Q: The target is a TerB family tellurite resistance protein from Capnocytophaga, with this sequence: MMTDRKQLLLDLILLRGKTQDIKKELSKYSWDSVSPIVKIDTQSMIFVLTKYIKGEISTDELEEWANLVECRDDIEIPSLIQEFIFELANPEINGDITKKKVNDYVKALECENI

The starting antibody Fv, numbered sequentially along each chain, is: VH: QVQLQESGPGLVKPSETLSLTCTVSGFSISLHYWHWVRQAPGKGLEWLGVILSDGTTNYNTPFTSRLTISVDTSKNQFSLKLSSVTAADTAVYYCARDRYTYFDHWGQGTLVTVSS VL: EIVLTQSPDFQSVTPKEKVTITCRASQSIDYPPHWYQQKPDQSPKLLIKHADELQSGIPSRFSGSGSGTDFTLTINSLEAEDAATYYCQQGDDYPWTFGQGTKLEIK

Co-folded model of the target and the binder:
């Protein structure tokens, strides 16, 4: 059970599959985790941002992914990554998601070397 | 550390298929994007194509009918097939890792000569 | 297709001098181009990413700048080991493209 949940969380972090399918499978697990099971790191974040840049996912899909990751207590999110996920999840507040904005995020992540 | 190594025949006859493999070590092939680039003797770099994480490909326009790029995750390898080759396809062939929009690692390159 | 045009094609230069190489894109690009150095019989080597960010391990005499369609690679005090061919590359749109290259030789 824990092994299956961890793999689903890793698939979510790397956006391996449709977010709705992963969300549906994750809904079968308890919400009572008191500590993170997985961590999103710089490499994973850049990989997802690069999916957007290369046209594999849309603006709406990137926003949906950000919302799903932000809402989970079982994913540890470093503070810089959390800032960027918050901005991607809230375009009403932070402006539209654009290729330029995503490029700026990648540049910042490369400088942090985390 | 991440290393890329091209392998395959150095000599291919005209009209046949050029086939190369890039072996990736020190990193999982499933987490990045992988390209082929070539350079004819004395000429500049020419981008051939990429395979995306969903398995779809983008090929440079002159090669769309002749080029196939594929990946074998179990061997941590990706490959190039270029059909119906001519002398114009004589070049050094590089595999390269694309982390974002640039190539941060390159193979050593392998010369493929197309000759009768 | 985004065409990258470098200038000059070739330059013979004196050691210790400043060298400037330009790369012009045929249309405005959102993802700034990158610069590579290639010595004879070697693979290309990444020098500058995102137009102006020096890659780790590259000497500080190399720098890059530019925006929109016009980009520049600068070598502020040329050394003999900098004799090579330099390429700009864009990853903004498919097909990805390289500039035609700029060959630097030492006088």
């Amino acid at each position: 059970m824990m092994t299956d949940r961890k793999q689903l969380l890793l698939d979510l972090i790397l956006l391996r599959g449709k977010t709705q399918d992963i969300k549906k499978e994750l809904s079968k697990y308890s919400w009572d985790s008191v500590s993170p099971i997985v961590k999103i790191d710089t490499q994973s974040m850049i990989f997802v941002l690069t999916k957007y840049i290369k046209g594999e996912i849309s603006t709406d899909e990137l926003e949906e992914w950000a919302n799903l990751v932000e809402c989970r207590d079982d994913i540890e999110i470093p503070s810089l990554i959390q800032e960027f996920i918050f901005e991607l999840a809230n375009p009403e507040i932070n402006g539209d998601i654009t290729k330029k904005k995503v490029n700026d995020y990648v540049k910042a992540l490369e400088c942090e070397n985390i | 550390q991440v290393q890329l190594q091209e392998s395959g025949p150095g000599l291919v006859k005209p009209s046949e298929t050029l086939s190369l493999t890039c072996t990736v070590s020190g990193f999982s092939i499933s987490l990045h994007y992988w390209h082929w680039v070539r350079q004819a003797p004395g000429k500049g770099l020419e981008w051939l194509g990429v395979i995306l994480s969903d398995g779809t490909t983008n090929y440079n326009t002159p090669f769309t009918s002749r080029l196939t790029i594929s990946v074998d995750t179990s061997k941590n390898q990706f490959s190039l097939k270029l059909s119906s080759v001519t002398a114009a396809d004589t070049a050094v062939y590089y595999c390269a890792r694309d982390r974002y929009t640039y190539f941060d690692h390159w193979g050593q390159g392998t010369l493929v000569t197309v000759s009768s | 297709e985004i065409v990258l045009t470098q200038s000059p094609d070739f330059q013979s230069v004196t050691p210790k001098e400043k060298v400037t190489i330009t790369c012009r894109a045929s249309q405005s690009i959102d993802y700034p181009p990158h610069w590579y150095q290639q010595k004879p019989d070697q693979s290309p080597k990444l020098l500058i990413k995102h137009a102006d960010e020096l890659q780790s391990g590259i000497p500080s005499r190399f720098s890059g700048s530019g925006s929109g369609t016009d980009f520049t690679l600068t070598i502020n005090s040329l050394e003999a080991e900098d004799a090579a061919t330099y390429y700009c590359q864009q990853g903004d749109d498919y097909p990805w493209t390289f500039g035609q290259g700029t060959k630097l030789e030492i006088k």

A: All structures and binding effects here come from computed models of the complex, not from measurements.

Q: What does the first replacement, VL H50D, do?

A: It is predicted to impair binding, so the starting design remains the current lead. The histidine, in CDR-L2, rests against target K107 and hydrogen-bonds to target E110. With aspartate there is no reliable bound model, but putting an acid beside that glutamate plausibly turns an attraction into a repulsion.

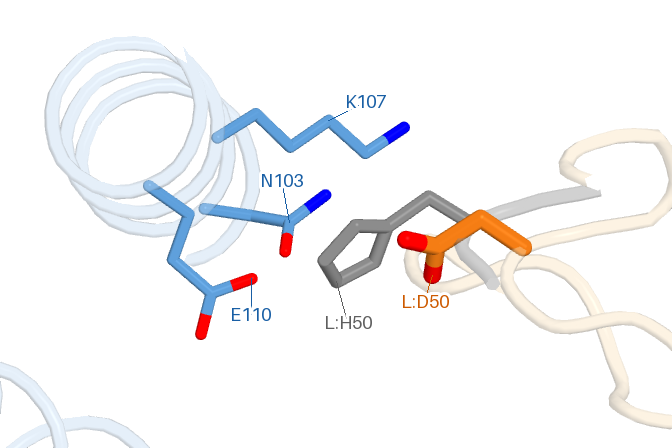
VL H50D, with the old side chain in gray, the new one in orange and target N103, K107 and E110 in blue. Each close-up shows one of several predicted models, with close polar atoms joined by dashes; a bond that most other predictions lack is treated as absent in the text.

Q: How about VH D98G, in CDR-H3?

A: This is also expected to hurt, and it is set aside. The aspartate forms a salt bridge with target K54. The variant cannot be placed with confidence, though glycine clearly offers no charge to pair with the lysine.

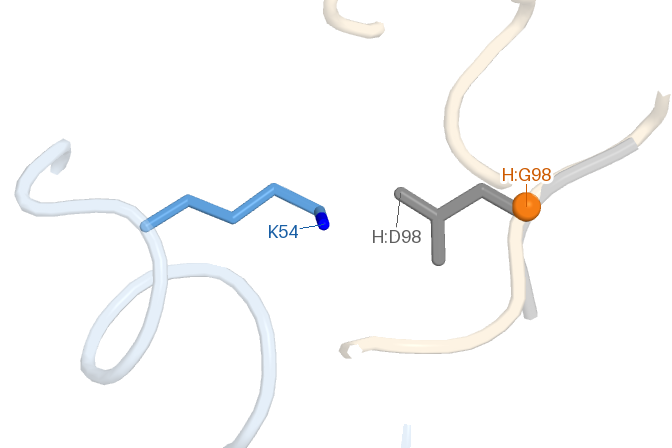
VH D98G near target K54, with the variant laid onto the earlier design's pose.

Q: What happens with VH H32F, in CDR-H1?

A: The modelled interaction gets stronger, and this becomes the current lead. Histidine only grazes target Q43 and F47, whereas phenylalanine settles against both and reaches target I46. The less polar ring probably suits this largely hydrophobic helical patch. VH L31 also gains contact with target F47, and VH R99 adds a backbone hydrogen bond to target T50.

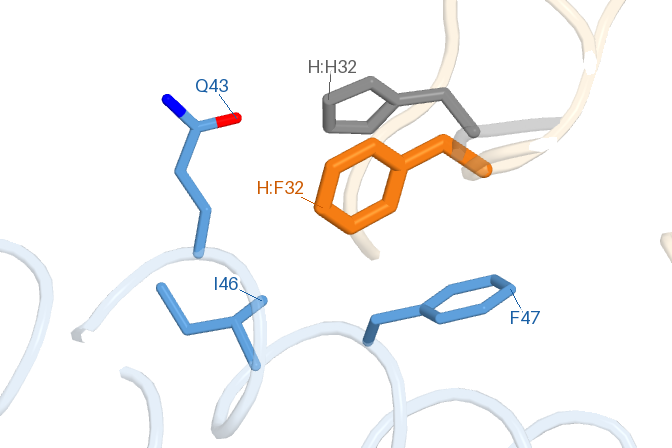
VH H32F beside target Q43, I46 and F47.

Q: And if one round combines VH F32Y, VH Y100L and VL Y31G?

A: That variant is predicted to bind far more weakly and is dropped. In the current lead, VH F32 covers target Q43, I46 and F47, and VL Y31 lies against target I53, K99 and N103. VH Y100 nestles among target T50, I53, N103 and V106, hydrogen-bonding to N103 and, through backbone, to target K54. Removing these tyrosines may cost much of that packing, but no dependable pose emerges and no replacement can be blamed alone.

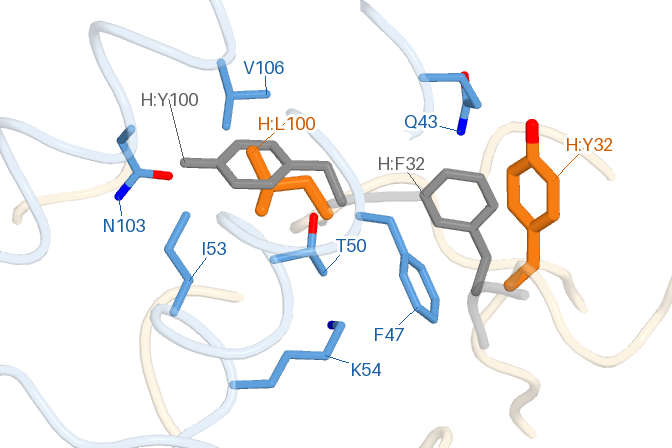
VH Y100L and VH F32Y with target Q43, F47, T50, I53, K54, N103 and V106.

Q: What about VH F32E by itself?

A: It is predicted to be very harmful, so phenylalanine stays. The bound arrangement becomes uncertain. A likely reason is that glutamate, in place of a ring against target Q43, I46 and F47, would have to shed water without finding an opposite charge.

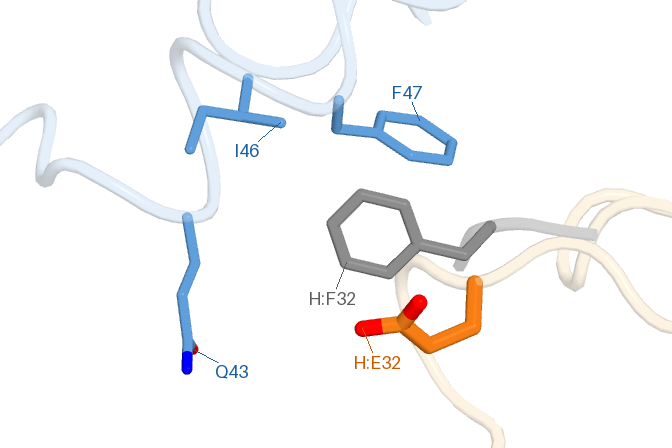
VH F32E beside target Q43, I46 and F47.

Q: How does VL D52A fare?

A: It is predicted to be harmless but no help, and is not kept. Neither side chain makes a lasting target contact from this CDR-L2 position. A hydrogen bond from VH S53 to target K51 disappears at no evident cost.

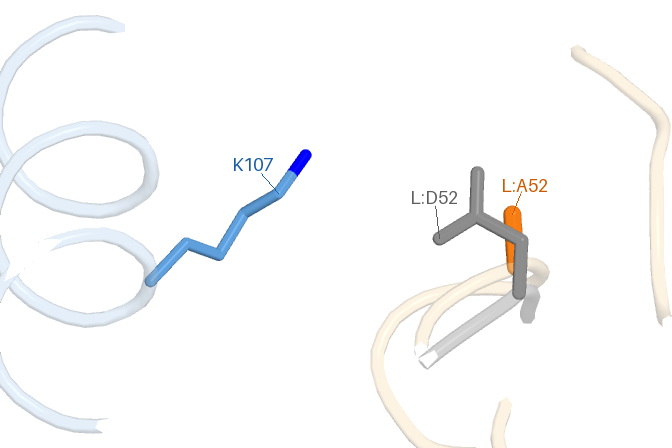
VL D52A with target K107.

Q: What does VH R99Y do in CDR-H3?

A: It is predicted to improve binding and joins the current lead. The arginine's backbone hydrogen bond to target T50 gives way to tyrosine packing against target Q43 and I46. A broad ring seems to suit this uncharged patch better than a flexible, charged chain.

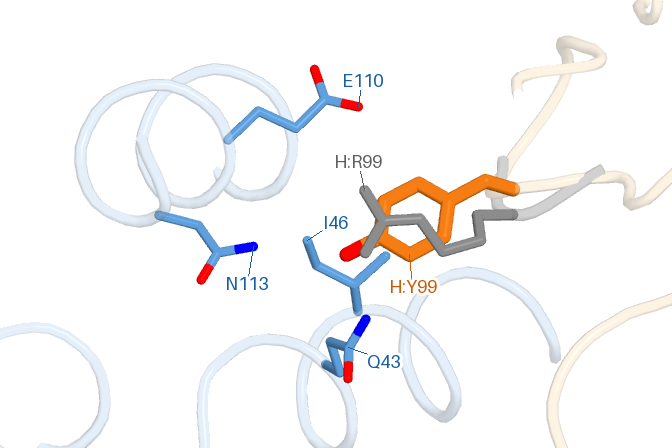
VH R99Y with target Q43, I46, E110 and N113.

Q: And VL P32F, in CDR-L1?

A: This variant is predicted to bind more tightly, so the replacement is carried forward. Proline has no consistent target contact, and phenylalanine only brushes target N103 and K107. The ring may fill space or adjust the loop, but such light contacts do not fully explain the gain.

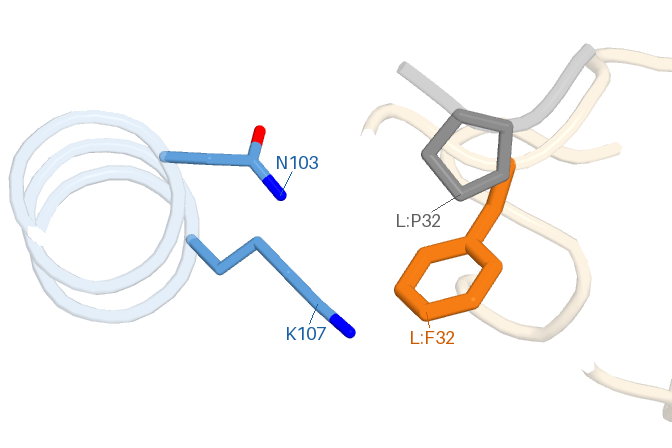
VL P32F near target N103 and K107.

Q: What comes of VH L31D, VH Y102A and VL Y94F together?

A: The modelled interaction gets much weaker, and none is kept. Beforehand, VH L31 leans on target L14 and F47, VH Y102 lies against and hydrogen-bonds to target E110, and VL Y94 skims target K54. The variant has no trustworthy pose. Charge at a hydrophobic patch and a lost hydrogen bond are both plausible costs, but this round cannot separate the replacements.

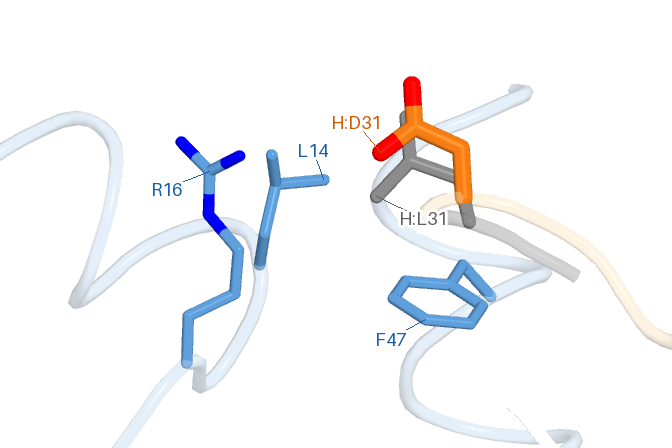
VH L31D near target L14, R16 and F47, with the variant laid onto the earlier design's pose.

Q: What comes of VH L52N, VL Y31G and VL W96Y together?

A: The set is predicted to be helpful, and all three enter the current lead. VL Y96 hydrogen-bonds to target K54, which tryptophan scarcely reaches. VH N52 sits more loosely against target E56 than leucine does, and VL G31 gives up packing on target I53, K99 and N103, keeping only a faint touch on N103.

Elsewhere, VL D92 gains a salt bridge and backbone hydrogen bond with target K99, VH S30 gains a backbone hydrogen bond to target R16, and VH F27 leaves target Q43. The new polar contacts may outweigh the lost packing, though the credit belongs to the set.

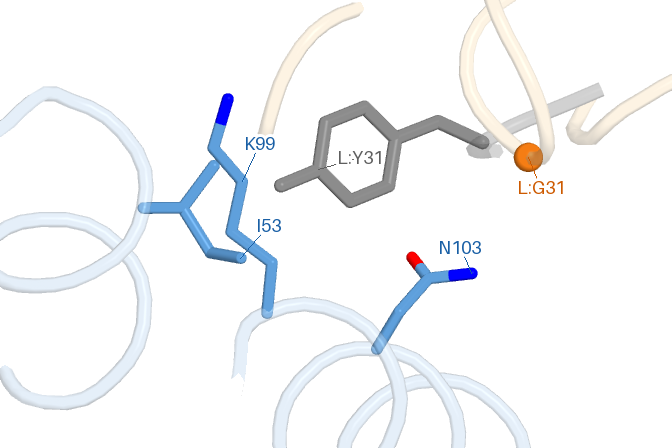
VL Y31G with target I53, K99 and N103.

Q: What is the effect of VL Y94S, in CDR-L3?

A: It is expected to hurt, so tyrosine stays. In the current lead this tyrosine hydrogen-bonds to target K54, and serine, although it has a hydroxyl, appears too short to reach. Packing also slips between VH Y100 and target N103, and between VL F32 and target I53. New salt bridges to target K107 and E110 apparently do not compensate.

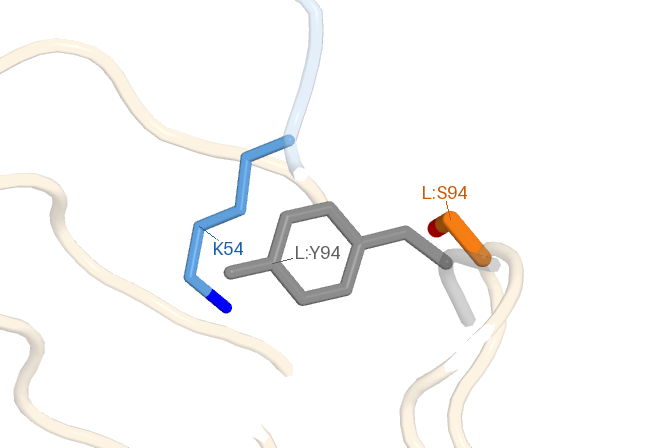
VL Y94S near target K54.

Q: How does VH Y100M compare with the current lead?

A: It is predicted to bind more weakly and is not adopted. Methionine still meets target T50, I53 and V106 and adds I46, but loses the packing and hydrogen bond with target N103. VH Y102 and VL H50 also lose their hydrogen bonds to target E110, although VH Y99 gains one. Hydrophobic contact alone seems insufficient here.

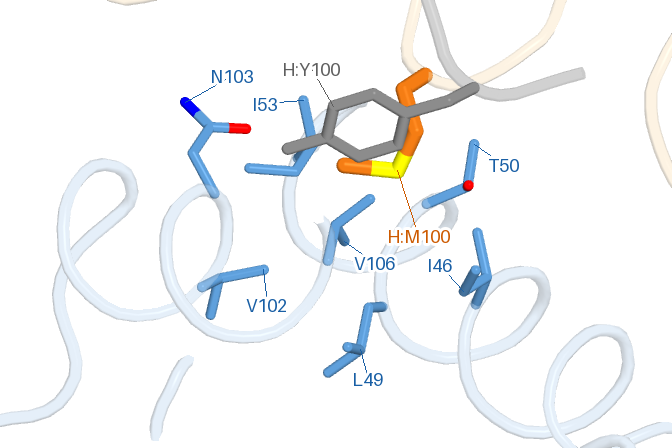
VH Y100M among target I46, L49, T50, I53, V102, N103 and V106.

Q: Suppose VH Y100L comes with VL E53L and VL D92L?

A: That combination is predicted to impair binding severely, leaving the current lead unchanged. VH L100 touches target I46, T50 and V106 but lets go of I53 and N103. VL L53 lies against target K107 and C111 without the glutamate's salt bridge to K107, and VL L92 hardly reaches target K99, the aspartate's partner. Salt bridges form elsewhere without rescuing the variant, and each replacement's share is unresolved.

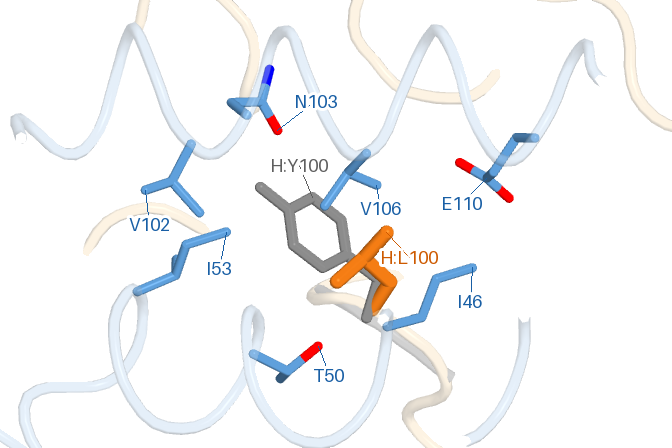
VH Y100L among target I46, T50, I53, V102, N103, V106 and E110.

Q: What about VH D54K, in CDR-H2?

A: The modelled interaction gets weaker, so aspartate remains. It sits near the like charge of target E56, which makes a reversal look attractive, yet lysine finds no stable partner. VH S30 loses its backbone hydrogen bond to target R16, and packing on target N103 and I53 is reduced. The cost may be indirect, since the local charges do not explain it.

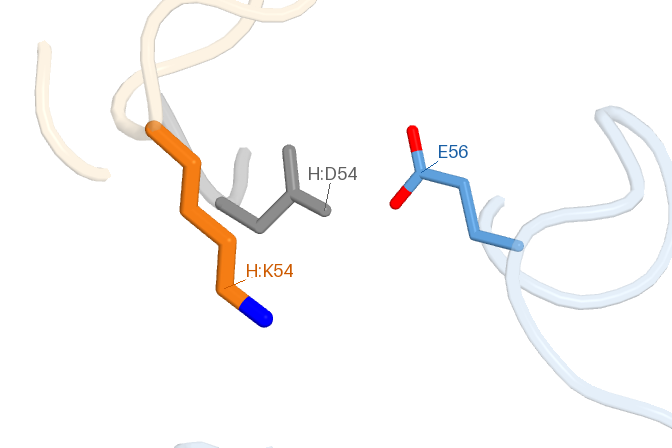
VH D54K near target E56.

Q: What if VH F32H restores the starting histidine?

A: Predicted binding is about the same, and the current lead keeps phenylalanine. Close packing on target Q43 and F47 fades to a light touch, while VH F27 regains target Q43, perhaps compensating. Phenylalanine's earlier advantage therefore seems to depend on the surrounding sequence.

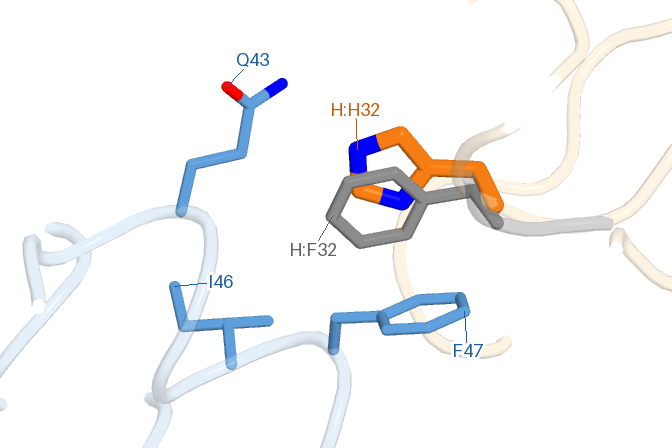
VH F32H beside target Q43, I46 and F47.

Q: How does a round with VH S30D, VH F32L and VH D98T turn out?

A: It is expected to hurt a great deal and is discarded. VH D30 loses serine's hydrogen bonding to target R16, VH L32 no longer holds target Q43 and F47, and VH T98 cannot form the salt bridge to target K54. The binder also shifts, loosening the packing of VH L31, Y33 and Y100. Losing the salt bridge echoes VH D98G, but any of the replacements may contribute.

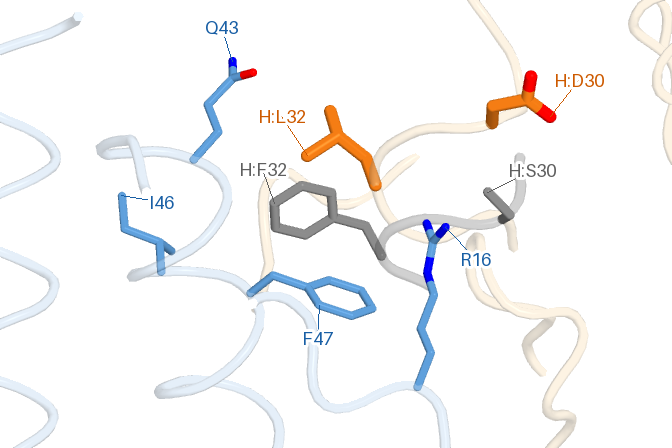
VH F32L and VH S30D with target R16, Q43, I46 and F47.

Q: And VL D92L alone?

A: It is predicted to be harmless, with no gain to carry forward. The salt bridge and backbone hydrogen bond to target K99 vanish, while VH F27 returns to target Q43. That pairing looks dispensable, which suggests that the earlier triple-leucine penalty involves VH Y100L, VL E53L or their interplay with this replacement.

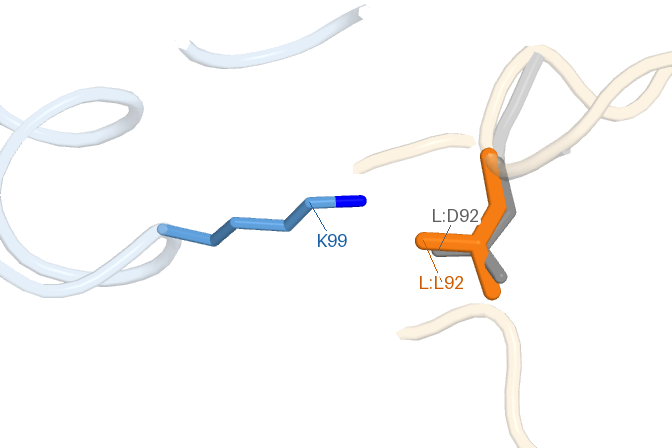
VL D92L near target K99.

Q: What does VH D54R do?

A: It is predicted to be very harmful and is not kept. Like lysine, arginine removes the like-charge pairing with target E56 but makes no steady contact. The same contacts with target R16, N103 and I53 are lost, while VL D52 gains a salt bridge to target K107. These changes do not explain why the penalty is larger.

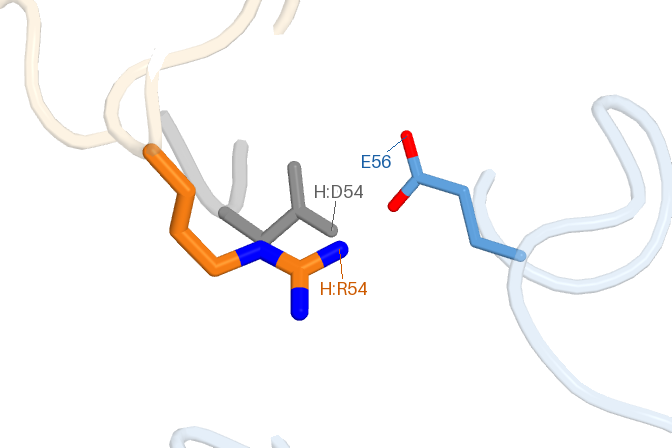
VH D54R near target E56.

Q: Which design ranks best overall?

A: The current lead, carrying VH H32F, L52N and R99Y with VL Y31G, P32F and W96Y, is predicted to bind far more tightly than the start, and its interface is modelled with confidence. Its sequence is: VH: QVQLQESGPGLVKPSETLSLTCTVSGFSISLFYWHWVRQAPGKGLEWLGVINSDGTTNYNTPFTSRLTISVDTSKNQFSLKLSSVTAADTAVYYCARDYYTYFDHWGQGTLVTVSS VL: EIVLTQSPDFQSVTPKEKVTITCRASQSIDGFPHWYQQKPDQSPKLLIKHADELQSGIPSRFSGSGSGTDFTLTINSLEAEDAATYYCQQGDDYPYTFGQGTKLEIK

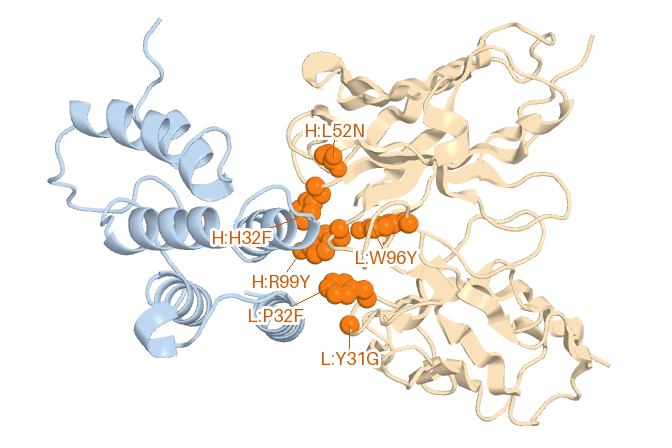
The whole final complex, with the target in pale blue, the binder in pale orange and side chains that differ from the start as orange spheres.

Q: So what does this target want from a binder?

A: The predictions favor aromatic side chains against its helices. Tyrosine at VH 100 combines packing on target T50, I53 and V106 with a hydrogen bond to N103. Tyrosine at VH 99 covers target Q43 and I46, and phenylalanine at VL 32 ends up against target I53. Phenylalanine suits VH 32, near target F47, though histidine does about as well in the final setting. VH L31 and Y33 add packing, but neither is tested alone.

They also favor partners for the target's charged residues: aspartate at VH 98 and tyrosine at VL 94 for target K54, and histidine at VL 50 for target K107 and E110. VL Y96, VH Y102 and VH S30 hydrogen-bond to target K54, E110 and R16 respectively, although their individual worth is not isolated.

They disfavor acids at VH 32 and VL 50, lysine or arginine at VH 54, methionine at VH 100, and trimming VH D98 or VL Y94. A single charge pair can mislead: the salt bridge from VL D92 appears expendable, while VH D54 is preferred over both basic replacements despite its acidic neighbour on the target.